Engineer: A histidine on a helix of our target, a bacterial CYTH domain-containing protein, meets all three binding loops of the starting nanobody.

The target sequence is: MPNIEIKAHCPDLANATVIAKHVATKHLGMDHQIDTYFRTPNGRLKLRESSLSGAMLIPYIRSNISGPKKSDYALLRTDDPALSKRLLSEILGIETIVEKHRDIYLAGNVRIHLDNVKGLGTFMEFEAVYQNMDDESTEHKKVHELIKTFGLQEADLIQGSYRELSTATTTS

The starting binder is: QLQLVESGGGLVQAGGSMRLSCAASRNIWLLYMGWHRQAPGKQRELVAKIFLGHIRYADSVKGRFTISRDNTKNTVYLQMNSLKVEDTAVYYCAALDLSTGEDYWGQGTQVTVSS

Predicted starting complex, target first:
Amino acid sequence: MPNIEIKAHCPDLANATVIAKHVATKHLGMDHQIDTYFRTPNGRLKLRESSLSGAMLIPYIRSNISGPKKSDYALLRTDDPALSKRLLSEILGIETIVEKHRDIYLAGNVRIHLDNVKGLGTFMEFEAVYQNMDDESTEHKKVHELIKTFGLQEADLIQGSYRELSTATTTS
Amino acid sequence: QLQLVESGGGLVQAGGSMRLSCAASRNIWLLYMGWHRQAPGKQRELVAKIFLGHIRYADSVKGRFTISRDNTKNTVYLQMNSLKVEDTAVYYCAALDLSTGEDYWGQGTQVTVSS
């Protein structure tokens, strides 16, 4: 399904939380997420352990073309997450682990994430998912208004994933 | 007030490539930017649009055209590869301010693809 999302530095999570509570229609709660990224010759494979939704194995193919694009992915529930994690770690090796505490609010259909990412800092995300392409400009407007409401500036915006940020300090 | 100035159009043989530029008179980072085209006798149609990092293409140009932007230059680009005669049109840069609903259009630049 098509979506629009943004990610930004958010040094003052306390203030962002006050704003989120003001604009939100629902508070889903705090999610403790541990994403283990395995080494693969092609694409990406991660195990997400979530305190709210349980564990999922998430294979996906990223495009070699730069820019924001949808990836082919699957959400695979595993009967034994601990065993899956151990075996896949031994078979493939671990590329990186991203651990975060994510506070999740909804403003209508827009997800607002307030993230404390271990070793990386504090961040905010907006994600609007829509089923009908005719609604695209309406959903873009919702994200635009949230950017203004939270006082985000262009310099706050981040390109890329937490995985990419967690590995960026490594000299090649 | 926003002024948009297109450049880069001209004559190109089928199979060739061309890059259009659209220079904006102010910062474009929160504007909904895009390229449209109008062939002779046809209605104006969307070619590509970009908002923040979200990009969409018309089906007829997917895989051949690439929209991008450089916010430090307040400029949006359209890279057109594998050009076909049916790509012949006047190409317009457009901007939409989502908060006001106002549209802004450039003057257009002619692209002619010869067989």

Analyst: Every structure and outcome here is inferred by computation, not measured. Each step mutates the template, meaning the best design so far.

Engineer: Could you check whether F51L, in CDR2, gives the target a stronger partner?

Analyst: No, a weaker one is predicted. F51 rests against target I4, H140 and H144, while the leucine variant has no reliable placement. Leucine probably cannot replace the broad ring.

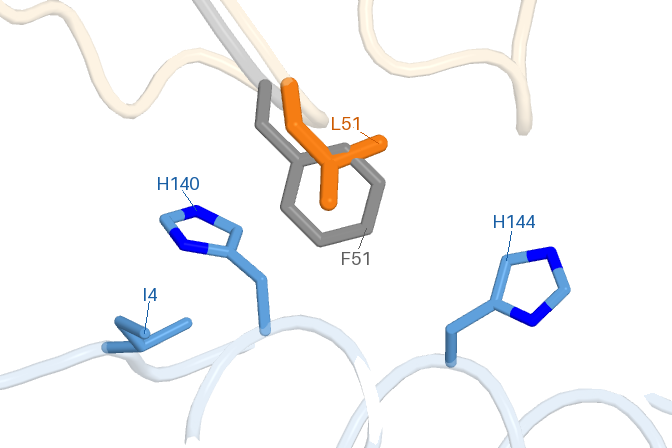
F51L, with the old side chain gray, the new one orange, and target I4, H140 and H144 blue. Dashes in these pictures mark polar contacts in a single prediction; only those that persist from model to model count as bonds in the text.

Engineer: Does the variant with W29K in CDR1 and I55Y in CDR2 lose affinity?

Analyst: Yes, predicted affinity is lost. W29 covers target Q153, E154 and L157, whereas I55 only grazes target P68. Losing the tryptophan is a plausible cause, but the mutations come together and the new arrangement is uncertain.

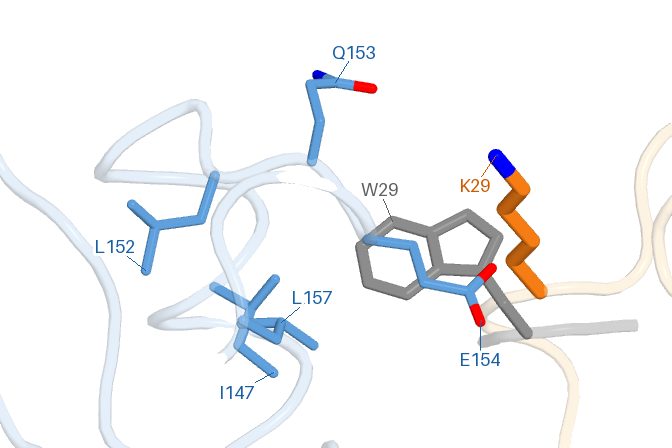
W29K beside target Q153, E154 and L157.

Engineer: With G53F in CDR2 and L98Y in CDR3, does the binder hold on less or more avidly?

Analyst: More avidly, as modelled, and this becomes the template. Glycine had no stable contact, but F53 reaches target I158 and Q159. Y98 keeps leucine's contacts with target H140 and H144, adds K141 and hydrogen-bonds to H140. Binder R56 leaves target M133. Both rings may help by covering more surface.

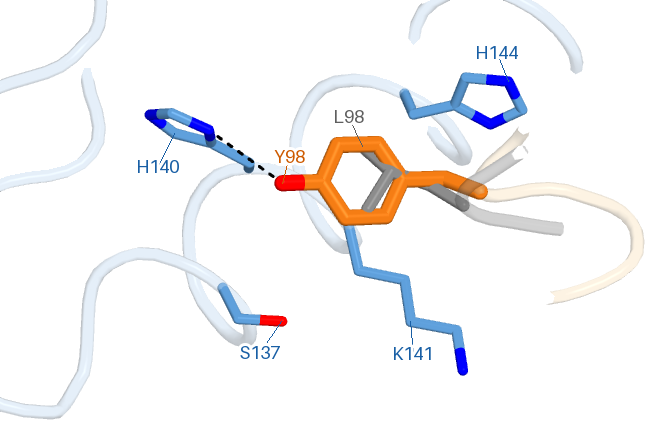
L98Y beside target S137, H140, K141 and H144.

Engineer: Where does W29F with Y98L land relative to the template?

Analyst: Far below it in predicted binding, with no dependable pose. Both side chains shrink, putting at risk W29's contacts around target E154 and Y98's hold on the helix. Their shares of the loss cannot be separated.

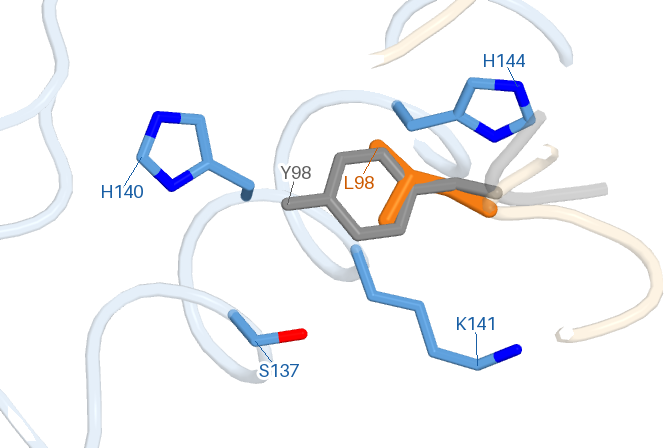
Y98L beside target S137, H140, K141 and H144.

Engineer: Gain, loss or no change from Y98T alone?

Analyst: A large predicted loss. The binder cannot be placed with confidence, but short, branched threonine presumably fails to span target H140, K141 and H144 as tyrosine does.

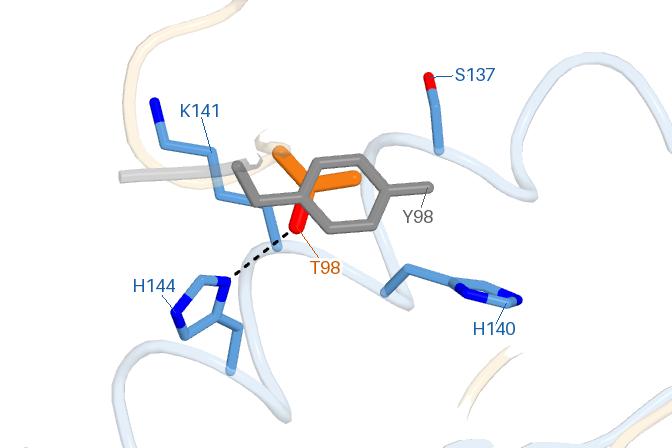
Y98T beside target S137, H140, K141 and H144.

Engineer: Explain what Y98F does to binding.

Analyst: It leaves computed binding about unchanged, so Y98 stays. Phenylalanine loses the hydrogen bond but still lies against target H140, K141 and H144, and binder R56 regains target M133. The ring seems to matter more than the hydroxyl.

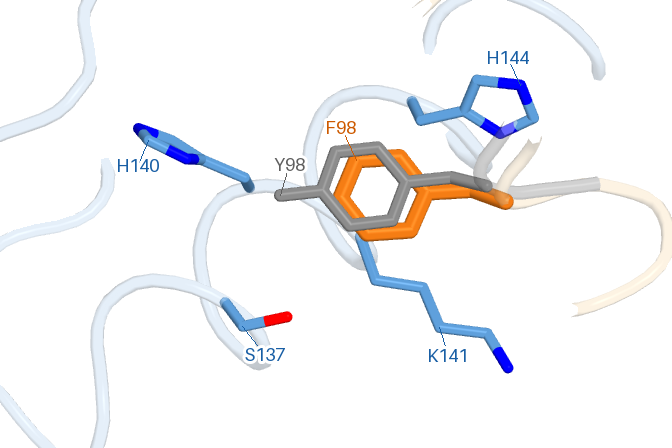
Y98F beside target S137, H140, K141 and H144.

Engineer: Does G101E, in CDR3, give the target a stronger partner?

Analyst: Yes, a stronger one is predicted, and E101 joins the template. Where glycine made no lasting contact, glutamate forms a salt bridge with target K141. That charge pairing likely explains the gain.

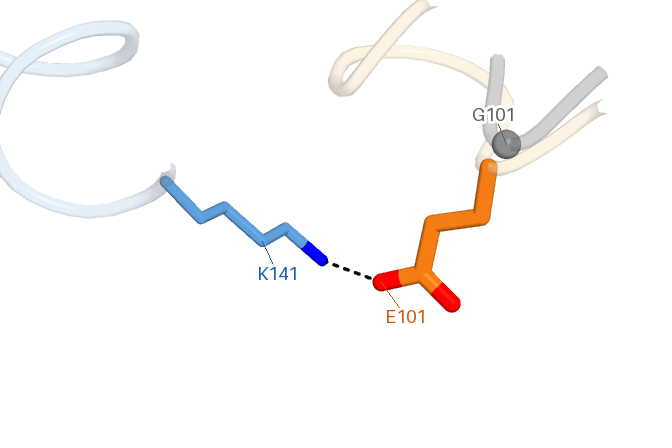
G101E beside target K141.

Engineer: On this template, does Y98F lose affinity?

Analyst: No, predicted affinity is essentially preserved. The ring again keeps its packing without the hydrogen bond to target H140, and binder Y32 picks up target S137. The template retains tyrosine.

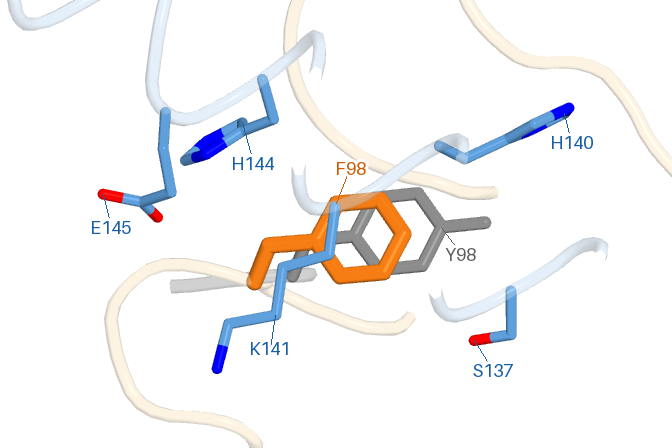
Y98F with target S137, H140, K141, H144 and E145.

Engineer: Does the F51V variant bind less or more avidly?

Analyst: Far less avidly, by prediction, and no trustworthy pose emerges. Valine is probably too short to reach from target I4, on a strand, across to H140 and H144 on the helix.

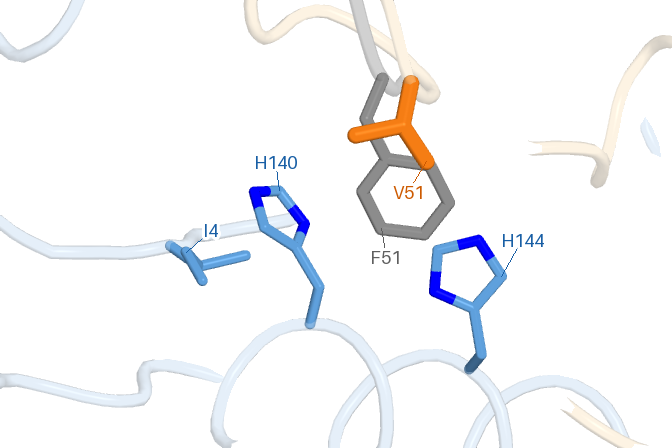
F51V beside target I4, H140 and H144.

Engineer: Where does F51T land?

Analyst: Far below the template in modelled binding, again without a settled placement. Threonine is shaped like valine but more polar, so it probably leaves the same space unfilled.

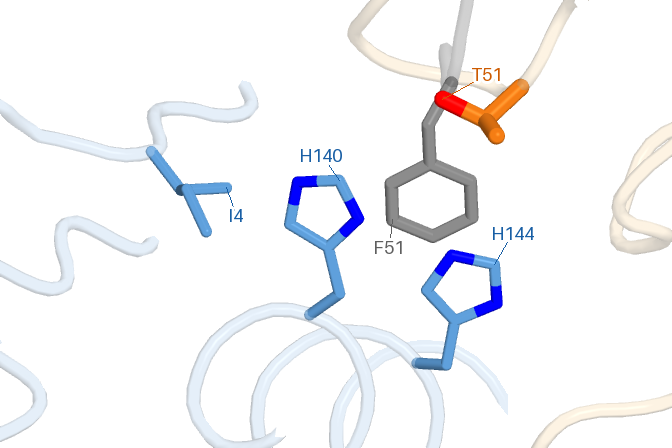
F51T beside target I4, H140 and H144.

Engineer: Gain, loss or no change from R56E with Y57W, both in CDR2?

Analyst: A predicted loss. In the template, R56 forms a salt bridge with target E136, and glutamate puts a like charge there instead. W57 reaches target G67 and P68, where tyrosine had no regular contact. The charge reversal may outweigh that packing, though neither mutation is isolated.

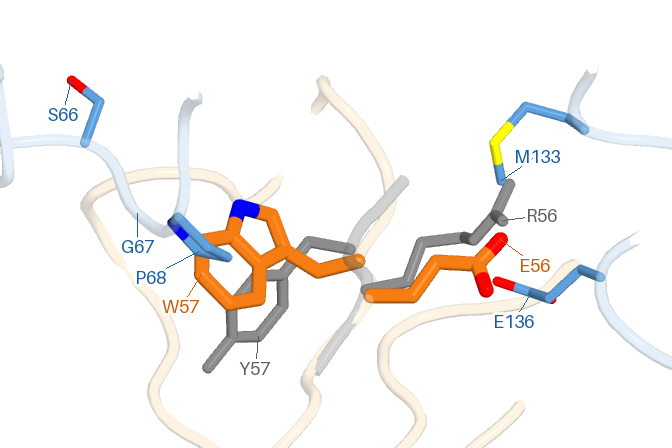
R56E and Y57W with target G67, P68, M133 and E136.

Engineer: Explain what Y32E, in CDR1, does to binding.

Analyst: It enhances predicted binding and is carried forward. Y32 hydrogen-bonded to target E136 and leaned on H140. E32 hydrogen-bonds to target H140 instead, and binder Y98 gains contact with target S137. These may compensate for placing an acid near target E136, but the contacts do not fully explain the gain.

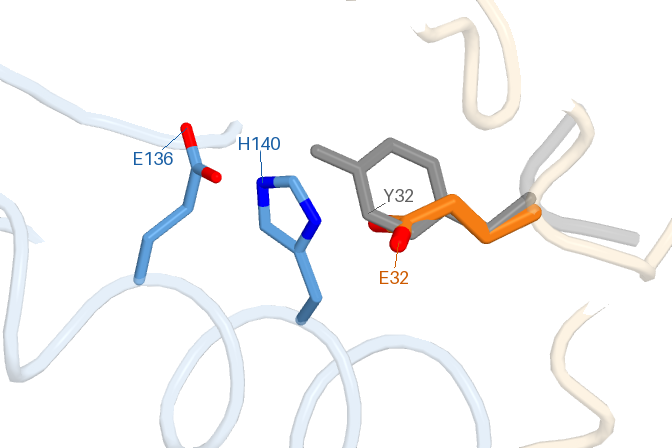
Y32E beside target E136 and H140.

Engineer: Could you check whether L52Y, in CDR2, makes a stronger partner?

Analyst: No, a weaker one is expected. Tyrosine keeps leucine's contacts with target I6 and I147 and adds L157. However, binder L30 loses target I147, and binder F51 loses target H144. The extra bulk seems to unseat its neighbours.

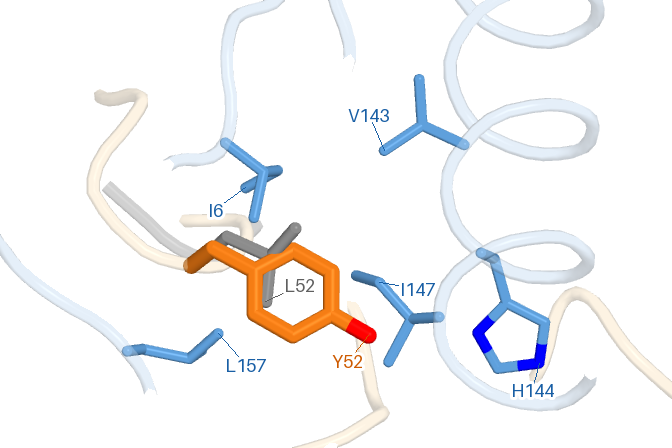
L52Y beside target I6, H144, I147 and L157.

Engineer: With E32 present, does F51T lose affinity?

Analyst: Yes, much predicted affinity is lost. T51 touches and hydrogen-bonds to target H140 but gives up I4 and H144. Binder F53 takes up target I4 and H140, and binder L30 gains a backbone hydrogen bond with target H144. Meanwhile binder E32 leaves target H140 and E136, and binder K49 loses its salt bridge to E136. The interface apparently rearranges without making up for the ring.

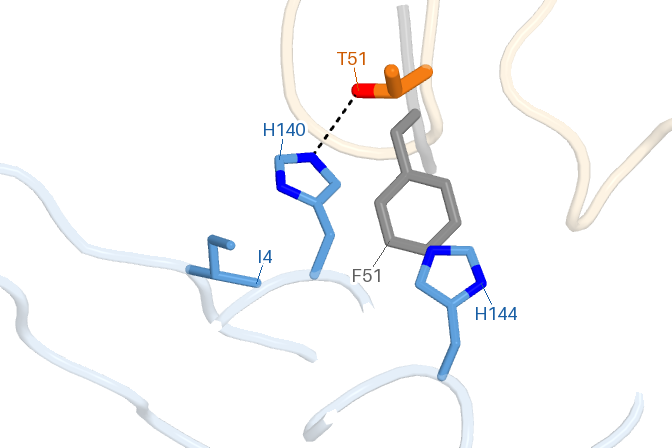
F51T with target I4, H140 and H144.

Engineer: Does H54S, in CDR2, bind less or more avidly?

Analyst: About equally avidly in the prediction, so H54 stays. Histidine lies against target I4 and E5 and hydrogen-bonds to the E5 backbone, while serine merely brushes target H140. Those strand contacts appear dispensable.

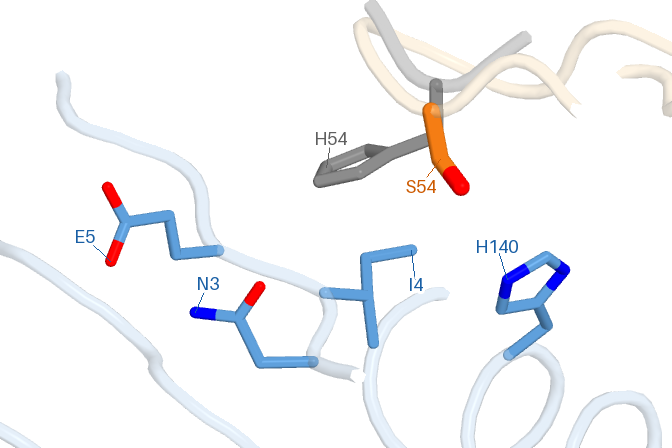
H54S with target N3, I4, E5 and H140.

Engineer: Where does I55V land?

Analyst: On par in computed binding, and the template stands. Neither side chain engages the target consistently, which fits a neutral result. Binder Y98 gains a backbone hydrogen bond with target K141, without evident benefit.

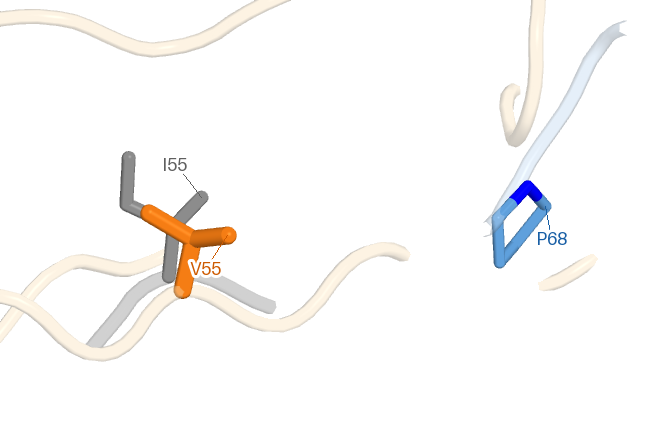
I55V with target P68.

Engineer: Gain, loss or no change from L30Y, in CDR1, with I55N?

Analyst: A large predicted loss. L30 nestles against target H144 and I147, but tyrosine only skims H144, and binder S99 loses its hydrogen bond to target K148. Position 55 stays disengaged, so a poor fit at 30 is the likelier cause, though unproven.

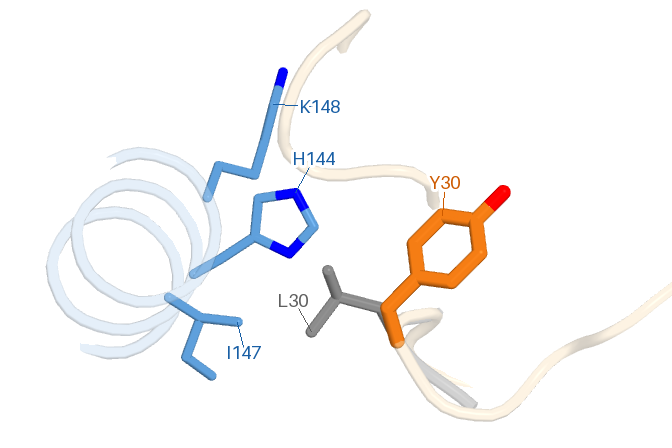
L30Y beside target H144, I147 and K148.

Engineer: Explain what W29Y does together with S99H in CDR3.

Analyst: They impair predicted binding. Y29 keeps target Q153, E154 and L157 and hydrogen-bonds to the backbone of L152, Q153 and E154, but loses I147. H99 trades serine's bond to target K148 for one to E145, a backbone bond with K141 and contact with H144. Binder Y98 also gains a backbone bond with target K141, while binder E32 loses its bond to target H140 and binder H54 its packing against target E5. The added hydrogen bonds apparently do not repay the losses, and either mutation could be responsible.

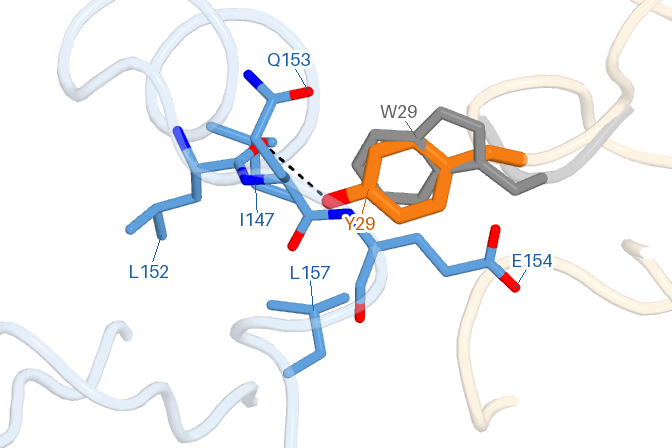
W29Y beside target I147, L152, Q153, E154 and L157.

Engineer: Which design ranks best overall?

Analyst: The one carrying Y32E, G53F, L98Y and G101E. It is predicted to bind far better than the start, with a confidently modelled interface.

Its sequence is: QLQLVESGGGLVQAGGSMRLSCAASRNIWLLEMGWHRQAPGKQRELVAKIFLFHIRYADSVKGRFTISRDNTKNTVYLQMNSLKVEDTAVYYCAALDYSTEEDYWGQGTQVTVSS

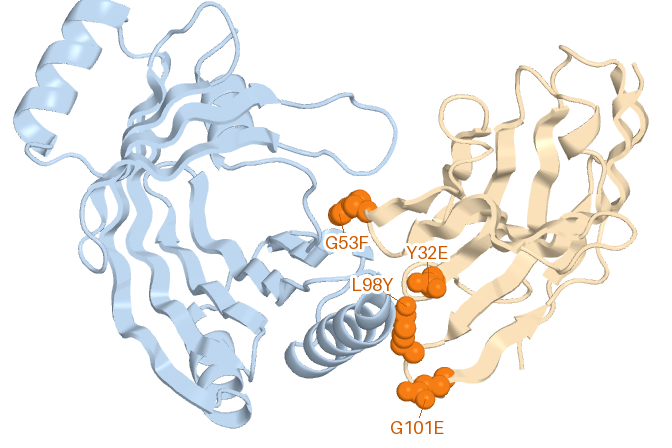
The whole final complex, target pale blue and binder pale orange, with side chains that differ from the start as orange spheres.

Engineer: What does this target want from a binder?

Analyst: The predictions favor aromatic rings around target H140 and H144: phenylalanine at binder position 51, and tyrosine or phenylalanine at 98. They favor leucines at 30 and 52 against target I147, with W29 and F53 covering the target loop from Q153 to Q159, although the evidence for 29, 30 and 53 comes only from paired mutations.

Around that core, they favor binder E101 opposite target K141 and binder E32 bonded to target H140, while keeping binder K49 and R56 paired with target E136. Binder positions 54 and 55 tolerate serine and valine respectively. They disfavor smaller, nonaromatic side chains at 51 or 98, tyrosine at 52 and, less certainly, replacing W29, enlarging L30 or putting an acid at 56.